Side-chain preferences of a minibinder against a DUF4410 domain-containing protein

A histidine, able both to stack against side chains and to form hydrogen bonds, stands on a helix of the target, a bacterial DUF4410 domain-containing protein. Arginines and a run of nonpolar residues follow it along that helix, which a 66-residue minibinder faces with two helices of its own.

Target sequence: MTIRTIPSLLLLGLTGITACAGGAGTTRPVRERTIELPGGQLETSYRPDARGVRDRIEAPVDAVRAALVDAYEELGFGVDDVSETRVVTPFFRIRGQLYDGEPNSRYLSCGTEATGQRTADLVQDVRFRMLTVLTGTDGATDVETRIEGEARRPGRSEAPVACTGTGVLEHRVNVRVMAGLAVGAG

Starting binder: MKIDEDEDFSDEERNQLELYVEEMEYIDKKFGYGPESRKKILRFLEMIGKIVSDRVLDALKRYFFQ

The predicted pose of the binder on its target:
Amino acid sequence: MTIRTIPSLLLLGLTGITACAGGAGTTRPVRERTIELPGGQLETSYRPDARGVRDRIEAPVDAVRAALVDAYEELGFGVDDVSETRVVTPFFRIRGQLYDGEPNSRYLSCGTEATGQRTADLVQDVRFRMLTVLTGTDGATDVETRIEGEARRPGRSEAPVACTGTGVLEHRVNVRVMAGLAVGAG
Amino acid sequence: MKIDEDEDFSDEERNQLELYVEEMEYIDKKFGYGPESRKKILRFLEMIGKIVSDRVLDALKRYFFQ
């Protein structure tokens, strides 16, 4: 039953935002093993342009930004920075299972091992943050929500690998914004 | 819970259905499983109806409104 798997448990796991040490989340080693993925180069040499989940929300940008802050708080991510065009969460550090029994690869893409296994399911130490870029146009707001992350394999001293979102969590953020607008004083 | 026609949906559509049903259940629970929550769910469906296919929207309506 896929519906029961997604709710609540994810939100509870994300309340660990309060456990994030702010300094550790912003200080990353320079990348990063190169993994041959479609469009996949290391973060230092690549600026991906299609990494986020994009939605157009029929509401003024100020309303969407407020709903987005509320969405990040309700989902347990919290908010580190808010500007006219951007809402950014703190970095999270994830050890072990992040979600309600789902494999990490449901939410994160960190490449594929030579064995064919998804790297996200083998890592013990993932750091990531979420951010949403907002653009107001024609009385509506375009949002793009993405994950920036990296992971380390167990027992290895290698540089971390880059991780991106699969879209599931990013889309949940966008949809939670829409739910907030639908139920709130919008 | 089962969407009987989810076998006809693409993987992307199925993921959307799972997510939207979860959000509608969140709204339903948050506002008491009554007429008030149903009103808010209808507003939510109106908002997402502009970004999802008619097939997905119809499936969501059947799930919550029979």

All structures and binding effects here are computed, not measured, and may be mistaken. Each candidate is built on and compared with the reference, the best design so far.

1. The mutations p.Glu23Phe and p.Glu25Phe, in the binder's first helix, give a predicted loss of binding. Glu23 lies against target Val175 and forms a salt bridge with Arg176, whereas Glu25 has no lasting contact. Phenylalanine cannot supply that charge pairing, a possible cause, but the candidate has no reliable pose to inspect.

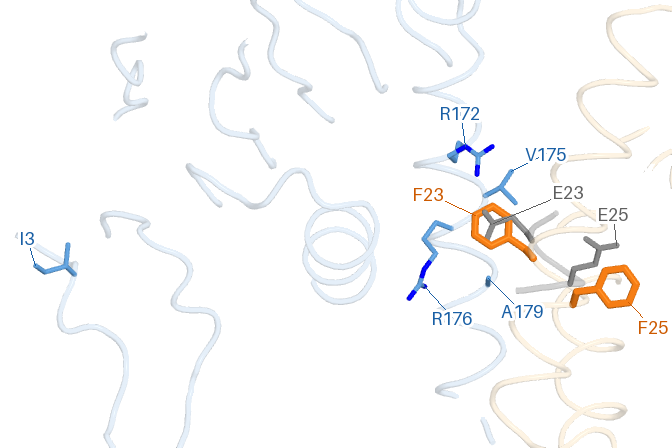
The p.Glu23Phe and p.Glu25Phe mutations near target Val175 and Arg176, with old side chains gray, new ones orange and target residues blue. The close-ups each come from a single predicted structure, whose polar contacts are dashed; the text goes by what most predictions agree on, which may be fewer bonds.

2. With p.Glu22Asp and p.Ile27Ala, predicted affinity falls sharply. In the reference, Glu22 pairs with target Arg172, and Ile27 covers Ala179 and Val183. Both first-helix replacements are shorter and may fall short of these partners, although no dependable pose is available to confirm it.

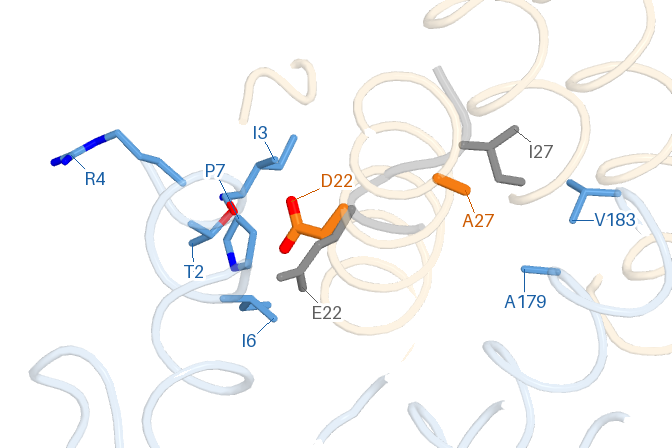
The p.Glu22Asp and p.Ile27Ala candidate laid onto the earlier pose, near target Ala179 and Val183.

3. The binder bearing p.Glu22Ile and p.Arg43Asn is predicted to perform like the reference. Ile22 only grazes target Arg172, while Asn43, in the second helix, keeps arginine's contact with Ala182. As the pose shifts, binder Phe44 gains Ala182 and Tyr20 loses its hydrogen bond to His171. The Arg172 salt bridge appears dispensable in this setting.

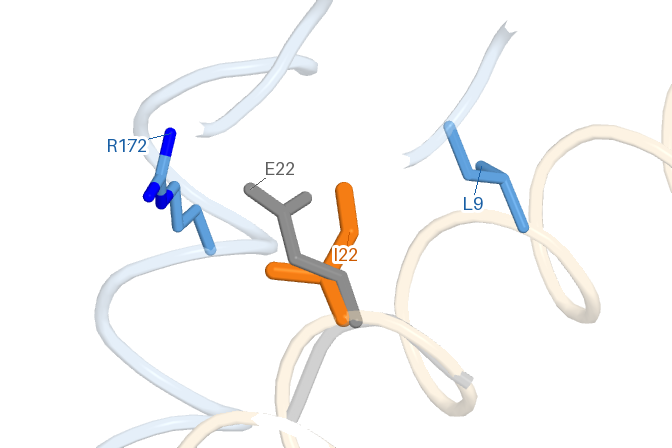
The p.Glu22Ile mutation beside target Leu9 and Arg172.

4. Set against the reference, the p.Gln16Leu variant shows superior predicted binding and replaces it. Gln16, in the first helix, has no stable partner, and leucine just brushes target His171. A nonpolar neighbour may suit the ring, but the contacts explain little: the accompanying changes at binder Phe44 and Tyr20 also occur in candidate 3, without benefit.

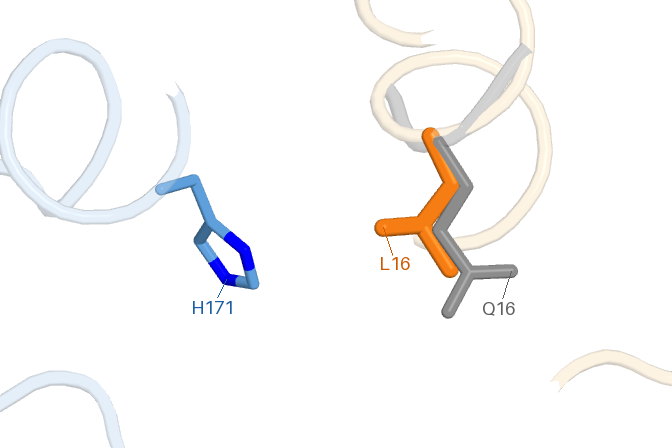
The p.Gln16Leu mutation beside target His171.

5. Grafting p.Leu19Asn and p.Ile48Leu onto the reference greatly loosens its modelled grip. Leu19, in the first helix, rests on target His171, Arg172 and Val175; asparagine instead forms hydrogen bonds to His171 and Arg172. Position 48, in the second helix, skims Met178 either way. Polar bonds may be poor compensation for nonpolar cover at position 19, though neither mutation is tested alone.

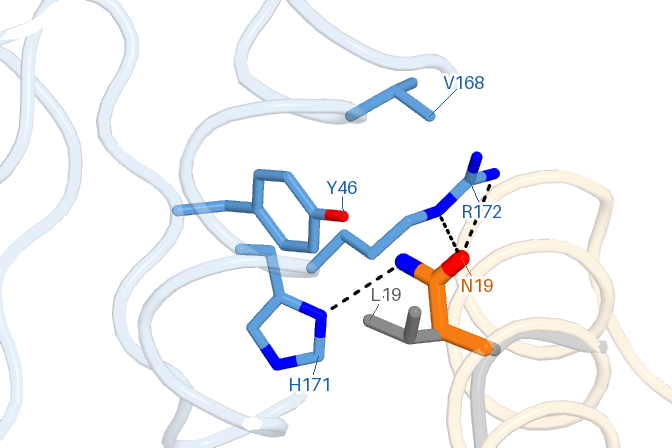
The p.Leu19Asn mutation among target Tyr46, Val168, His171 and Arg172.

6. For p.Glu18Trp with p.Arg43Tyr, the computed verdict is a loss. Neither residue at position 18 engages the target steadily in this comparison. Tyr43 keeps arginine's contact with target Ala185 and adds Ala182, while binder Tyr26, Lys30 and Lys40 gain contacts in a shifted pose. These additions leave the decline unexplained.

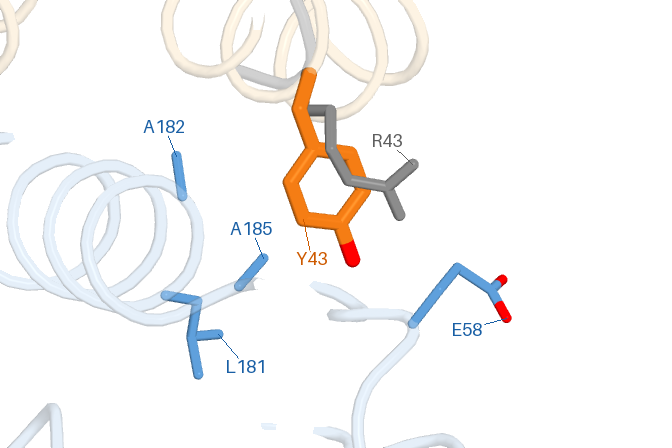
The p.Arg43Tyr mutation near target Leu181, Ala182 and Ala185.

7. With p.Tyr26Arg and p.Met47Ile, predicted affinity improves greatly, and both mutations enter the reference. Arg26, in the first helix, gives up tyrosine's hydrogen bond to target Glu74 and still lies against Arg176, despite their like charges. Ile47, in the second, covers Met178, Leu181 and Ala182 as methionine does. The binder resettles: Ile48 meets Met178, Lys50 pairs with Glu58, and Lys30 loses its salt bridge to Glu74. The stiffer, branched isoleucine may seat the second helix better, but neither mutation can be credited separately.

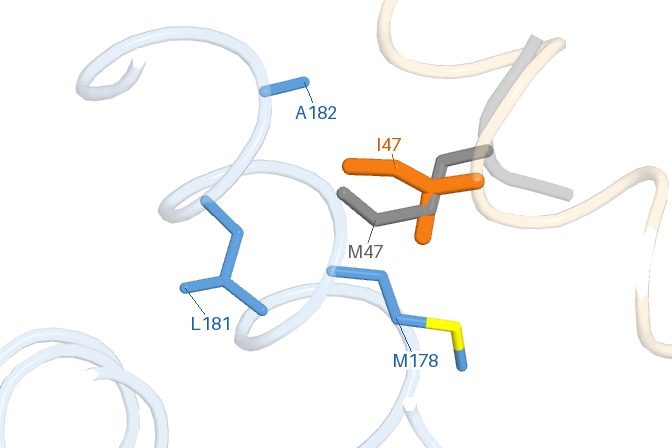
The p.Met47Ile mutation against target Met178, Leu181 and Ala182.

8. The binder bearing p.Asp4Leu is expected to bind about as well as the reference. This loop position makes no sustained target contact with either side chain, so the added hydrophobic surface has nothing to cover. Binder Arg43 reaches Ala185 as the pose moves, with no evident benefit.

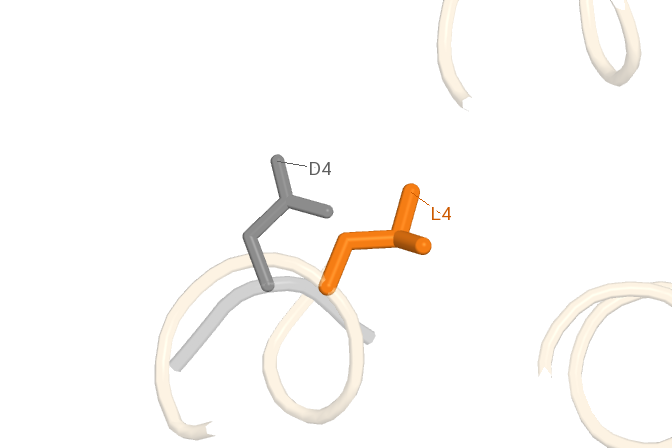
The p.Asp4Leu mutation, with no target residue close enough to be drawn.

9. The p.Lys50Asn variant is indistinguishable from the reference in predicted binding. Asparagine, in the second helix, still touches target Glu58 but cannot form lysine's salt bridge. That ion pair apparently adds little, perhaps because water competes for both charges.

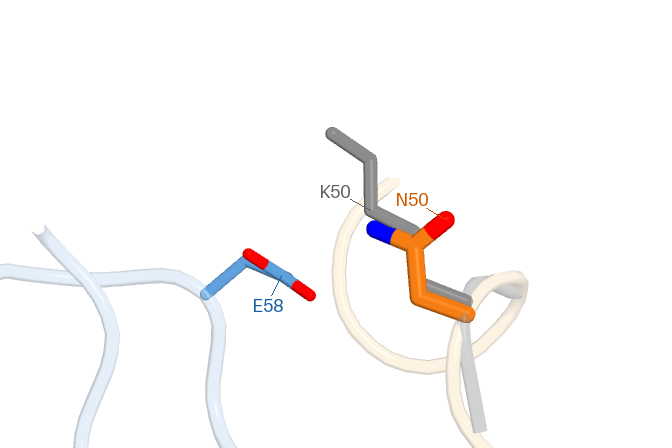
The p.Lys50Asn mutation beside target Glu58.

10. Introducing p.Glu23Leu and p.Phe44Met is predicted to weaken the grip severely. Leucine removes the charge that pairs with target Arg176. Methionine replaces a broad second-helix ring that spans Val175, Met178, Ala179 and Ala182. Either change could be responsible, and the modelled pose is too uncertain to distinguish them.

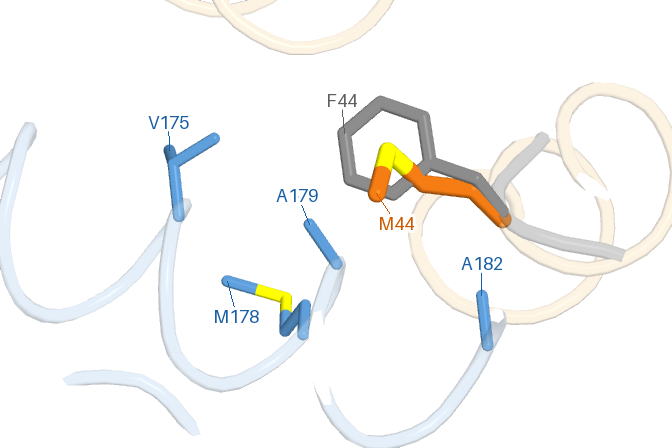
The p.Phe44Met mutation laid onto the earlier pose, near target Val175, Met178, Ala179 and Ala182.

11. The pair p.Leu19Ile and p.Ile51Asp yields a predicted loss. Position 19 keeps target His171 and trades Arg172 for Val175, while binder Glu18 gains a salt bridge to Arg106. In the second helix, Asp51 abandons isoleucine's contact with Met178 and brings a negative charge close to target Asp55. Lost packing and repulsion there are plausible causes.

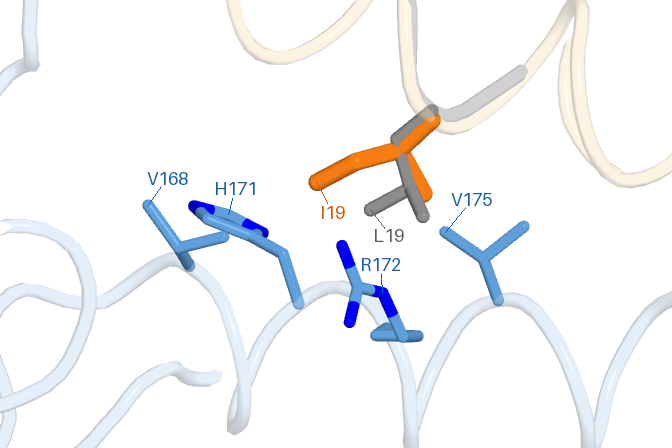
The p.Leu19Ile mutation among target Val168, His171, Arg172 and Val175.

12. With p.Leu19Tyr and p.Glu23Asp, computed affinity is much diminished. Tyrosine may be too bulky for leucine's place against target His171 and Arg172, and aspartate, though still acidic, may be too short to pair with Arg176. Without a trustworthy pose, both explanations remain conjecture.

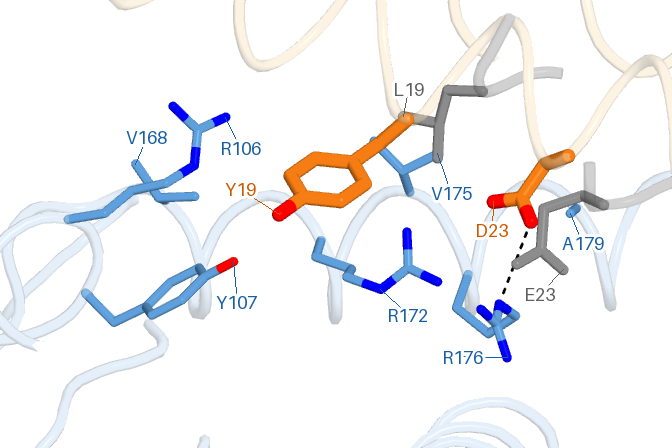
The p.Leu19Tyr and p.Glu23Asp mutations near target Arg172, Val175 and Arg176.

13. The binder bearing p.Leu19Ile and p.Phe31Tyr matches the reference in predicted binding. Ile19 contacts target Val168, His171 and Val175, and Tyr31, in the first helix, retains phenylalanine's contact with Val183. Since isoleucine is tolerated here, Asp51 becomes the likelier cause of the loss in candidate 11.

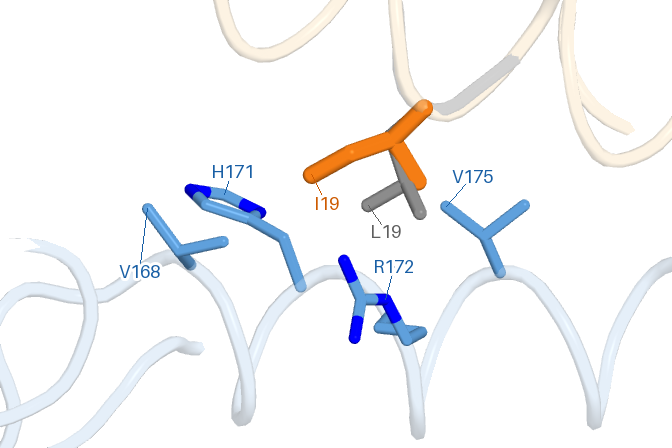
The p.Leu19Ile mutation beside target Val168, His171, Arg172 and Val175.

14. The p.Ile51Val variant shows predicted binding comparable to that of the reference. The smaller valine loosens isoleucine's contact with target Met178 and only grazes Asp55 and Arg56. Read with candidate 11, this suggests that avoiding a negative charge matters more here than close packing.

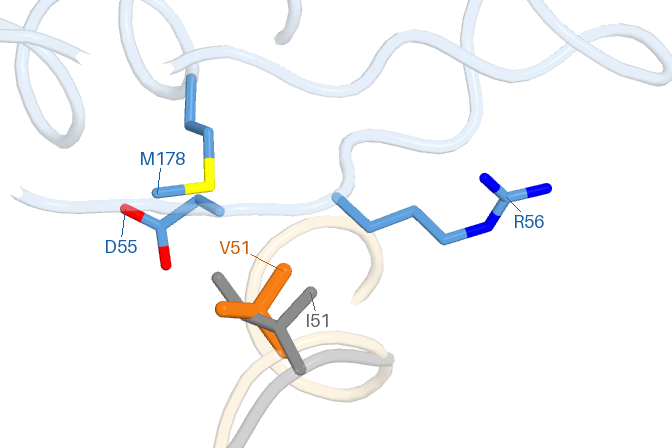
The p.Ile51Val mutation near target Asp55, Arg56 and Met178.

15. Grafting p.Asn15Leu and p.Tyr20Ala onto the reference tightens its predicted grip, and both first-helix mutations are kept. Asn15 scarcely reaches target Arg106, whereas leucine settles against Tyr46, Val168 and His171. Ala20 gives up most of tyrosine's contact with Val175. In the shifted pose, binder Ile48 reaches Val175 and Glu12 forms a hydrogen bond to His171. Leucine plausibly covers a nonpolar patch while alanine makes room, but their contributions are not separated.

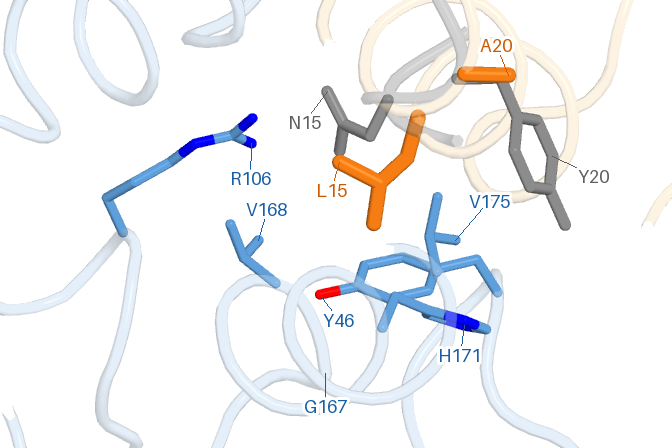
The p.Asn15Leu and p.Tyr20Ala mutations near target Tyr46, Val168, His171 and Val175.

Candidate 15 is the best design overall, carrying p.Asn15Leu, p.Gln16Leu, p.Tyr20Ala, p.Tyr26Arg and p.Met47Ile. Its interface is modelled with confidence, and it is predicted to bind far better than the starting binder.

Final binder: MKIDEDEDFSDEERLLLELAVEEMERIDKKFGYGPESRKKILRFLEIIGKIVSDRVLDALKRYFFQ

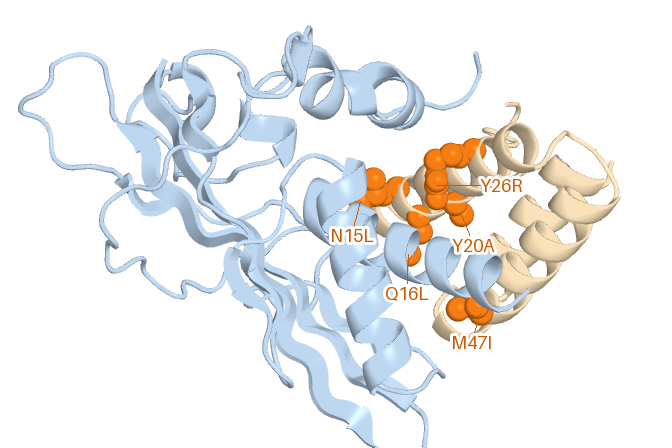
The final complex, with the target pale blue, the binder pale orange and side chains that differ from the start as orange spheres.

The predictions favor nonpolar cover along the target helix. Around target His171, they favor leucine at binder positions 15 and 16 and leucine or isoleucine at 19. Further along, binder Phe44, Ile47 and Ile48 cover the patch around Met178, while Ile27 and an aromatic residue at 31 meet Val183. Glu23 is worth keeping opposite Arg176, since every candidate replacing it fares worse, although always alongside another mutation. The salt bridges from binder positions 22 and 50 appear optional. Arg26 and Ala20 belong to favorable pairs but are untested alone.

On the same paired evidence, the predictions discourage asparagine or tyrosine at binder position 19, alanine at 27, methionine at 44, and an acidic side chain at 51, next to target Asp55.